# Mutating a minibinder against a Dehalococcoidia heme-binding protein

The target is a heme-binding protein from a Dehalococcoidia bacterium.

Target sequence: MVGITLLNGMKALEAGFQRARELGIIVAVSVVDARGDLIVSARMDGSLWWWTETSRAKAFASVAYGGMKSGDLMDRSNNPVSQALMHMHQGRIAPQQGAVPLFRGAVLFGAIGTAGGSGAEDEDVSAMAVQSIS

Starting binder: SIDKDFTELTATASDGKTVAAAAYDDGKSTVYLFDITTGEVEKIEVDNADELEVNFDGYLVTVDFDKKTITIEDAN

Computed backbone of the complex, before any changes:
């Protein structure tokens, strides 16, 4: 499977945490492959325990819809198919702002999701993490 | 945080072949992953993380640097 390497996942986590510090927020960041399987995640000192799961669920949503920012999914997720998909995955899909997909050309490599700040701050962190390994 | 400094923590997966080790020192949260049958080694290091999760050898390895625990579970 073509995807984000563990080494690049670690670079992305570091870049995301650096951005969170610049924004003055505490976050969790998760990196998933194109199938939504976890590559690596971490949460900053002082973060809430469930933010790791939320960051992962946002990243999962991003790849599950073919590589969309999870914030762009909010309008598309209020329909029977999307709600059935979320139910089938036992709530592991969070179509809420904070995740950014990684493409190399037209190929989806995975996504990075963040939880802990506002939706826009989370997306900012994820975007910087993606950019660091683009 | 400074209060969670430690130099060694280890756990072995149920197959006896996958080993994880963790350390926190000088603001570095470090995890080592070993497959003792193939000799494969991975090192993961992140600044000031409370928790790190990684998929290795079909296991989900979770390190809590504050509680000083390692959990190894099947990834699927």
């Amino acid at each position: 499977m073509v995807g984000i390497t563990l080494l690049n996942g670690m670079k992305a986590l570091e870049a995301g945490f650096q951005r969170a510090r610049e924004l003055g927020i505490i976050v969790a960041v998760s990196v998933v492959d194109a199938r939504g399987d976890l590559i690596v995640s971490a949460r900053m000192d002082g973060s809430l325990w469930w933010w790791t799961e939320t960051s992962r669920a946002k990243a999962f949503a991003s790849v599950a819809y073919g590589g969309m920012k999870s914030g762009d999914l909010m309008d598309r997720s209020n329909n029977p198919v999307s709600q059935a998909l979320m139910h089938m995955h036992q709530g592991r899909i969070a179509p809420q702002q904070g995740a950014v997909p990684l493409f190399r050309g037209a190929v989806l490599f995975g996504a990075i999701g963040t939880a802990g700040g506002s939706g826009a701050e989370d997306e900012d962190v994820s975007a910087m993490a993606v950019q660091s390994i683009s | 945080s400074i209060d969670k400094d430690f130099t060694e923590l280890t756990a072995t997966a149920s197959d006896g072949k996958t080993v994880a080790a963790a350390a926190y020192d000088d603001g570095k949260s470090t995890v080592y992953l070993f497959d003792i049958t193939t000799g494969e080694v991975e090192k993961i290091e992140v600044d000031n993380a409370d928790e790190l999760e990684v998929n290795f050898d079909g296991y989900l390895v979770t390190v809590d640097f504050d509680k000083k625990t390692i959990t190894i579970e099947d990834a699927n």

Nothing here was measured: all structures and outcomes are computational predictions.

## Design 1: A49Y and E51A

Binder A49 sits in a loop and E51 in strand 5; neither has assignable contacts, because the starting binder docks unreliably. Predicted binding is weaker with the pair. The pose stays uncertain, so contacts cannot explain why, and the start remains the incumbent.

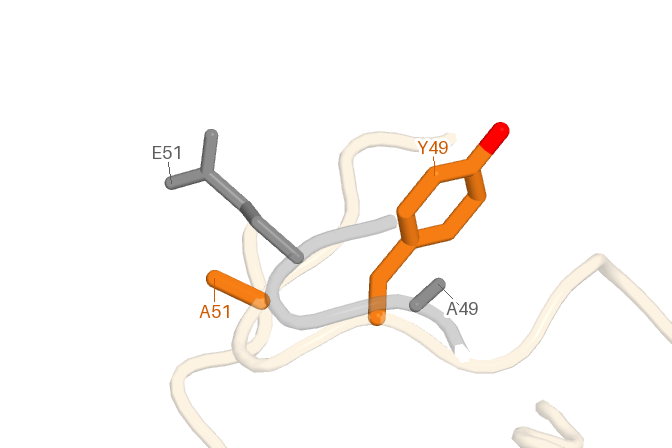
A49Y and E51A, with old side chains gray, new ones orange and no target residue (blue elsewhere) near enough to draw. The close-ups each come from a single predicted structure, whose polar contacts are dashed; some don't hold up in repeat predictions, and the text doesn't count them.

## Design 2: I44L and D66E

These conservative mutations fall in strand 4 and a loop, again without known contacts. The design is predicted to bind far better and becomes the incumbent. Binder L44 now rests against the target's helical L6 and M10, suggesting a hydrophobic anchor, while E66 finds no consistent partner.

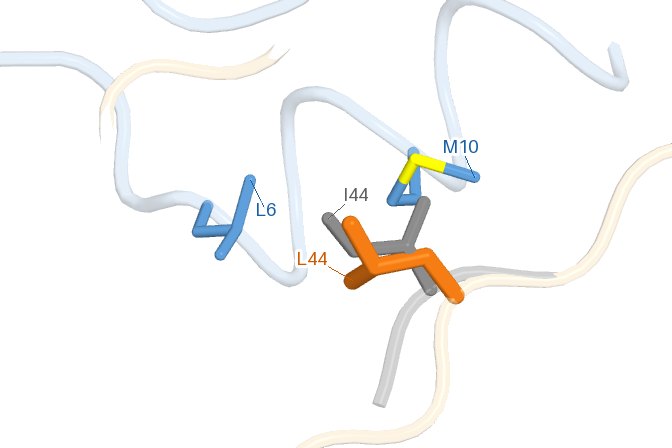
I44L beside target L6 and M10.

## Design 3: V46R

Binder V46, in strand 4, lies against target F17. Arginine is predicted to impair binding severely. The binder loses its defined placement, probably because a charge suits this hydrophobic patch poorly.

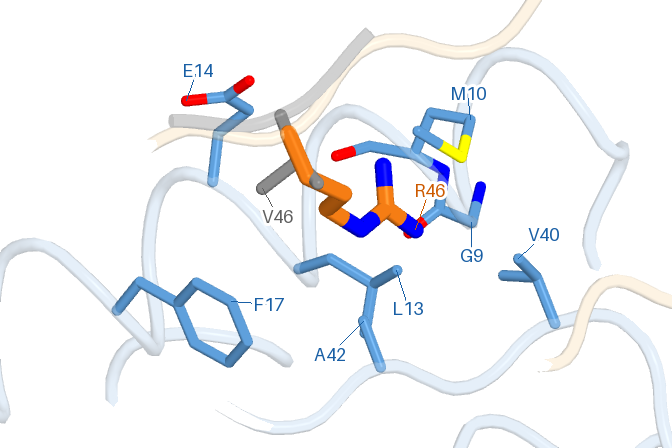
V46R with target M10, L13, E14 and F17.

## Design 4: L44I

This reverts the leucine touching target L6 and M10 while keeping binder E66. Predicted binding is much weaker, and docking becomes uncertain again. D66E alone therefore cannot deliver the earlier gain. Isoleucine branches closer to the backbone than leucine and presumably fits this surface less well.

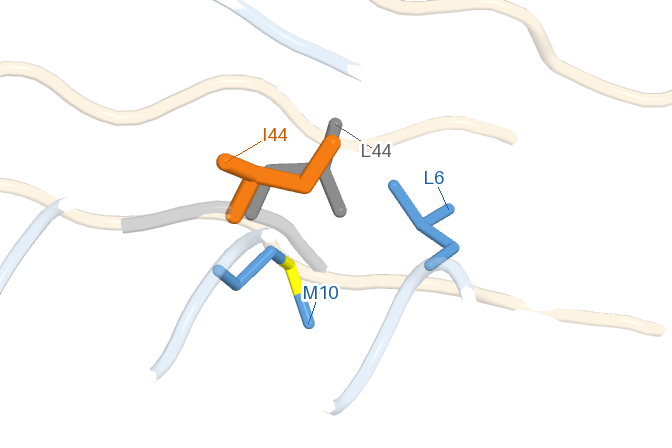
L44I beside target L6 and M10.

## Design 5: N48S and D50F

The binder's loop residue N48 shares a backbone hydrogen bond with target D45. Binder D50, in strand 5, pairs its backbone and its charge with target R43 and also contacts M44, D45 and G46. Replacing both is predicted to be very damaging. No reliable pose remains; lost polar contacts or phenylalanine's bulk could be responsible.

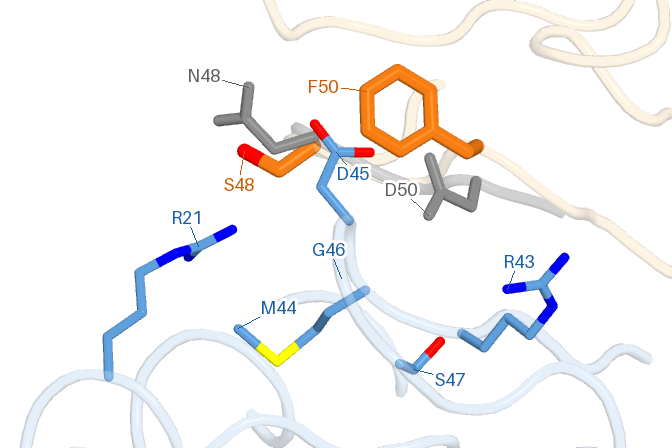
N48S and D50F near target R43, M44, D45 and G46.

## Design 6: E51K and L60F

Binder E51 forms a salt bridge with target R43 and a hydrogen bond with T52; binder L60, in strand 6, grazes target L38. This design is predicted to bind worse. K51 keeps the backbone bond to R43 but brings like charges together, and binder D50 loses its salt bridge too. F60 only skims target L38 and R56, so repulsion seems the likelier cause, though it is not isolated.

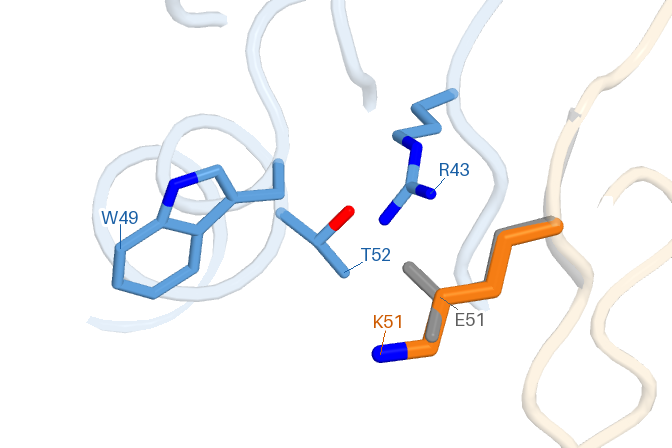
E51K with target R43, W49 and T52.

## Design 7: L44E and A49R

Binder L44 covers target L6 and M10, while A49 lightly brushes target F17 and A42 through D45. Predicted binding is far weaker with the two charges, and the complex is no longer well defined. Burying glutamate against a hydrophobic helix is probably costly, and arginine may crowd the loop.

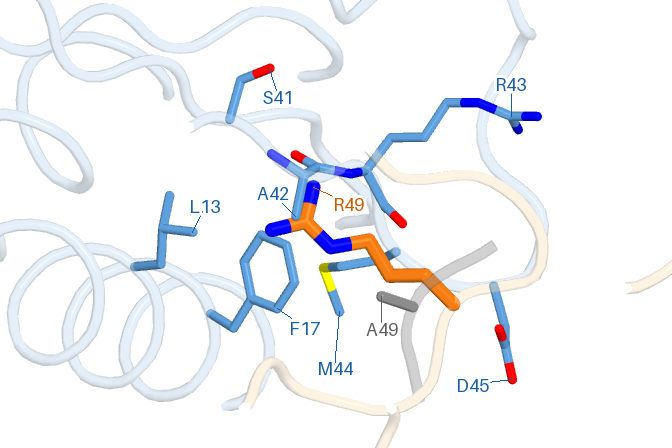
A49R near target F17, A42, R43 and M44.

## Design 8: L44V and N48A

The binder's contacts with target L6 and M10 (from L44) and D45 (from N48) both receive smaller side chains. The pair is predicted to impair binding greatly, leaving no dependable pose. Valine may share isoleucine's shape problem, but the loop mutation could also contribute.

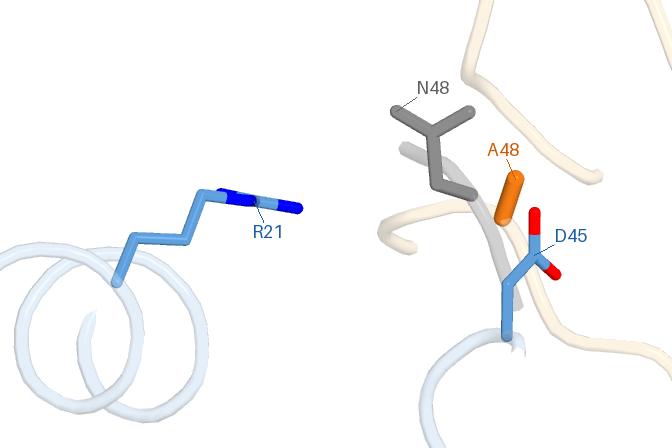
N48A with target R21 and D45.

## Design 9: N48Y and D50N

Tyrosine replaces the asparagine bonded to target D45, and the aspartate bridging to target R43 becomes neutral. The result is predicted to bind much worse. Without a settled pose, I cannot separate a disturbed loop from the lost charge.

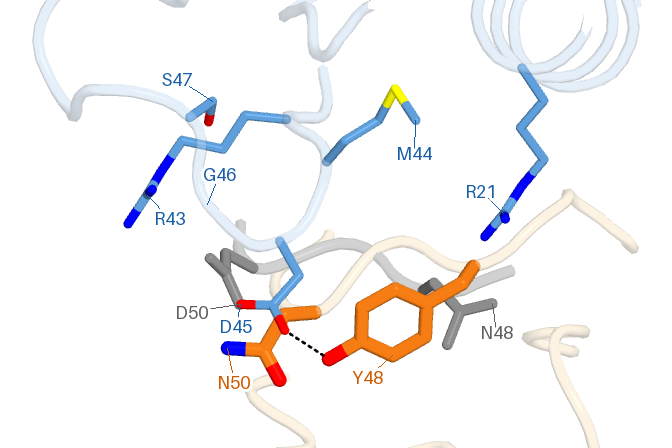
N48Y and D50N near target R21, R43 and D45.

## Design 10: V54G

Binder V54, in strand 5, nestles against target L6 and V40. Glycine is predicted to be highly damaging. The binder no longer docks convincingly, plausibly because glycine both removes the nonpolar contact and loosens the strand.

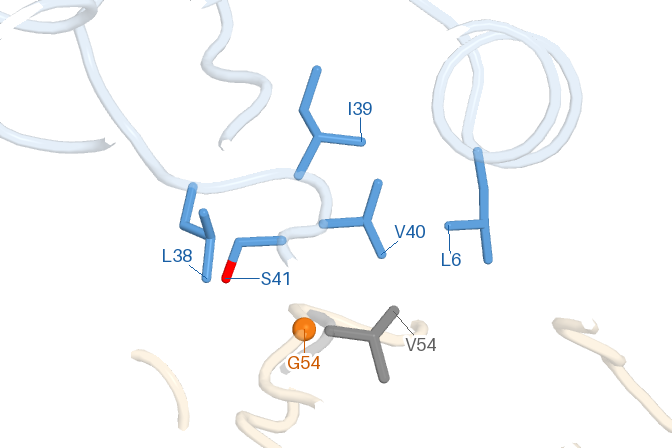
V54G with target L6, I39 and V40.

## Design 11: V46K

Lysine replaces the valine touching target F17. Predicted binding is far weaker, with no trustworthy placement. As with arginine, the likely problem is positive charge on a mostly nonpolar surface.

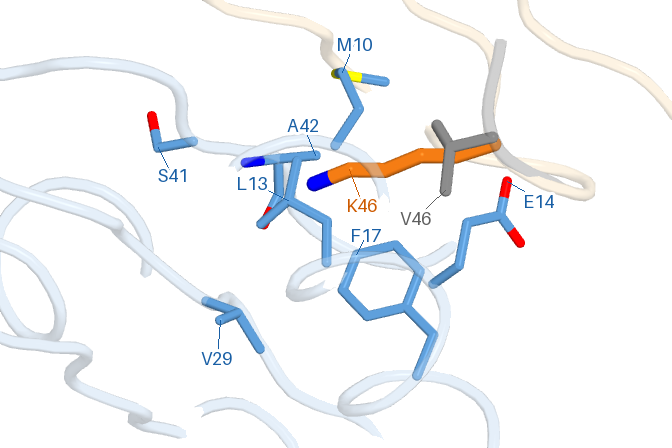
V46K with target M10, L13, E14 and F17.

## Design 12: V54A

The valine against target L6 and V40 now shrinks to alanine. This is predicted to improve binding, giving a new incumbent. A54 makes only light contact with target L6, I39 and V40, and binder E66 gains a salt bridge to target R43. Perhaps a methyl group lets the strand settle more comfortably without glycine's flexibility.

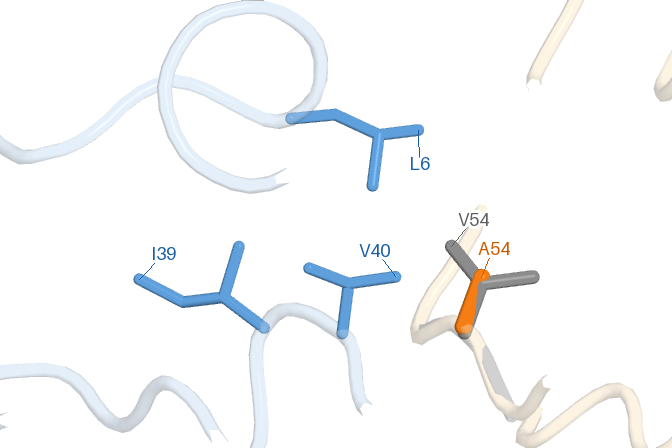
V54A with target L6, I39 and V40.

## Design 13: E42L

Binder E42, in strand 4, leans on target L6. Leucine is predicted to be advantageous and is carried forward. It reaches both L6 and L7 of the target, and binder A54 closes onto L6, although E66 loses its salt bridge. Matching a nonpolar side chain to these leucines probably accounts for the gain.

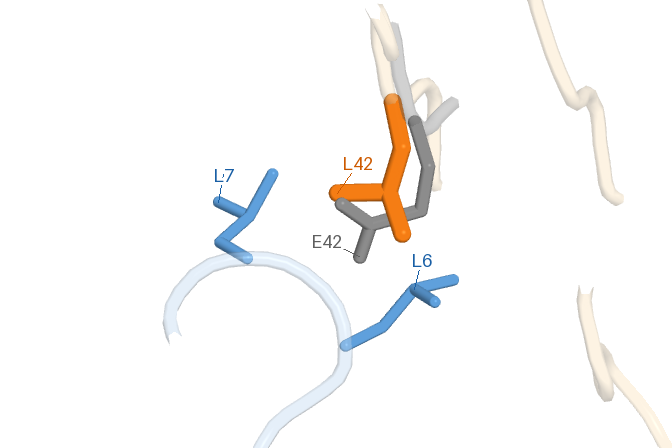
E42L beside target L6 and L7.

## Design 14: N48G

Binder N48 lies against target D45 and bonds to its backbone. Glycine is predicted to be tolerated, with binding about unchanged, so the incumbent stays. The backbone bond survives and binder E66 regains its bridge to target R43. The main chain seems to matter most here; glycine and asparagine both readily adopt unusual turn conformations.

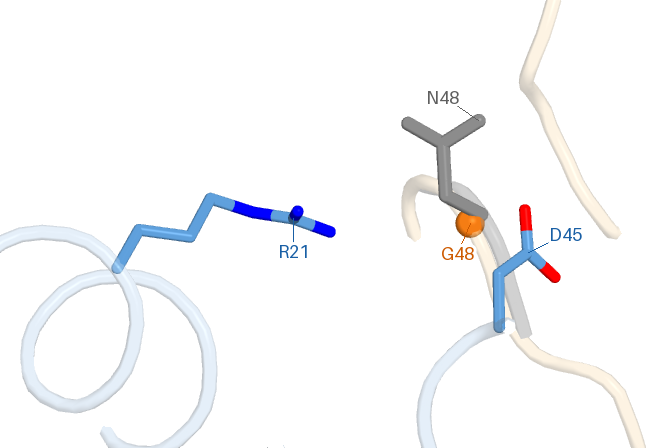
N48G with target R21 and D45.

## Design 15: L44I and E53I

Binder L44 touches target L6 and M10; E53, in strand 5, hydrogen-bonds to target S41 and forms a salt bridge with R56. The double mutant is predicted to bind worse. I44 retains only M10. I53 keeps the backbone bond to S41 and meets target L38, but loses glutamate's polar contacts. Binder K4, Y24 and D50 also lose bonds to target D45. Either mutation could be responsible.

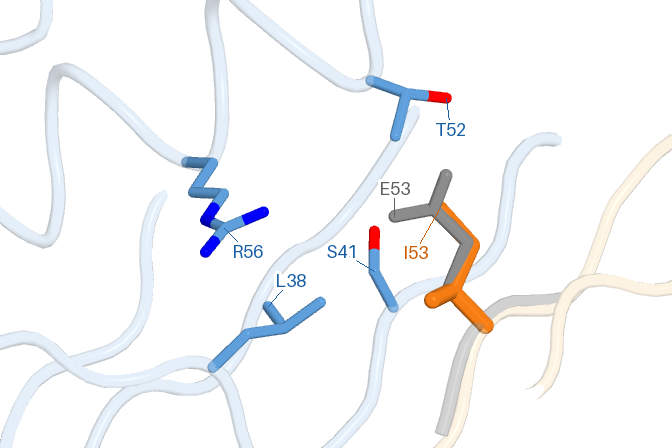
E53I with target L38, S41, T52 and R56.

## Design 16: V46L and D50A

Binder V46 touches target F17, while D50 bridges to target R43 but sits near the like-charged D45. Predicted binding is stronger, and both mutations are kept. L46 spans target M10, L13, E14 and F17. A50 preserves the backbone bonds to R43 and D45. Binder E66 picks up a salt bridge to R43, albeit close to D45, and binder E51 loses its bond to target T52. Broader hydrophobic contact and removal of the D50 repulsion may both help.

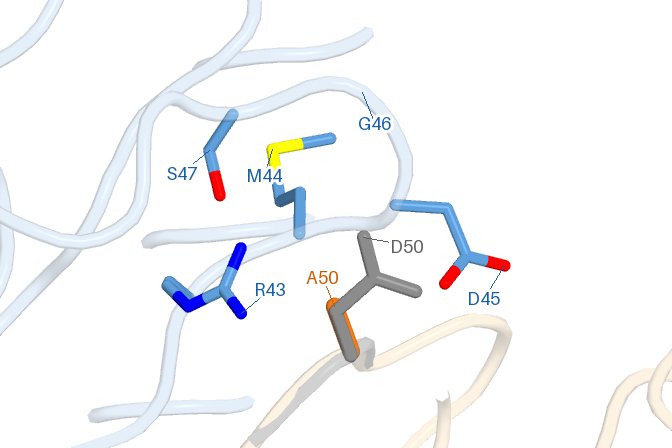
D50A near target R43, M44, D45 and G46.

## The final binder

Design 16 is the best overall and is predicted to bind far better than the start. It carries E42L, I44L, V46L, D50A, V54A and D66E.

Final sequence: SIDKDFTELTATASDGKTVAAAAYDDGKSTVYLFDITTGEVLKLELDNAAELEANFDGYLVTVDFEKKTITIEDAN

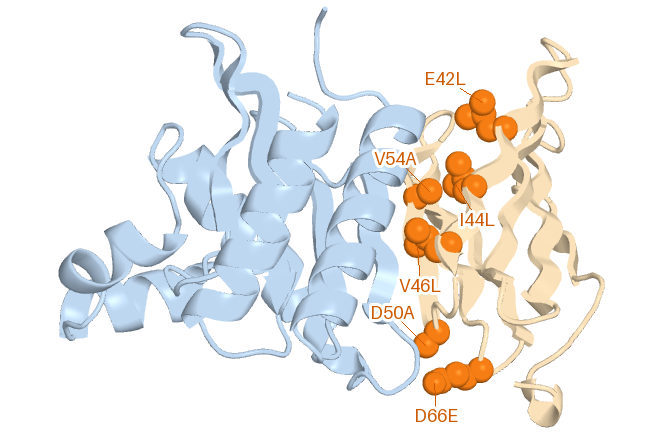
The final complex, with the target pale blue, the binder pale orange and mutated side chains as orange spheres.

## What this target wants

The predictions favor leucines at binder positions 42, 44 and 46, forming a ridge along the target's helical L6, L7, M10, L13 and F17. Single mutations support L42 and especially L44; L46 appears only alongside D50A.

They also favor backbone pairing of binder residues 48 to 55 with target D45, R43, S41 and I39. Within that binder stretch, asparagine or glycine serves at 48, alanine suffices at 50, and alanine is preferred at 54. Glutamate is best kept at 51, facing target R43, and probably at 53.

Avoid isoleucine at binder position 44, positive charge at 46 and glycine at 54. On the weaker evidence of paired mutations, also avoid valine or glutamate at 44, lysine at 51 and bulky residues at 48 to 50.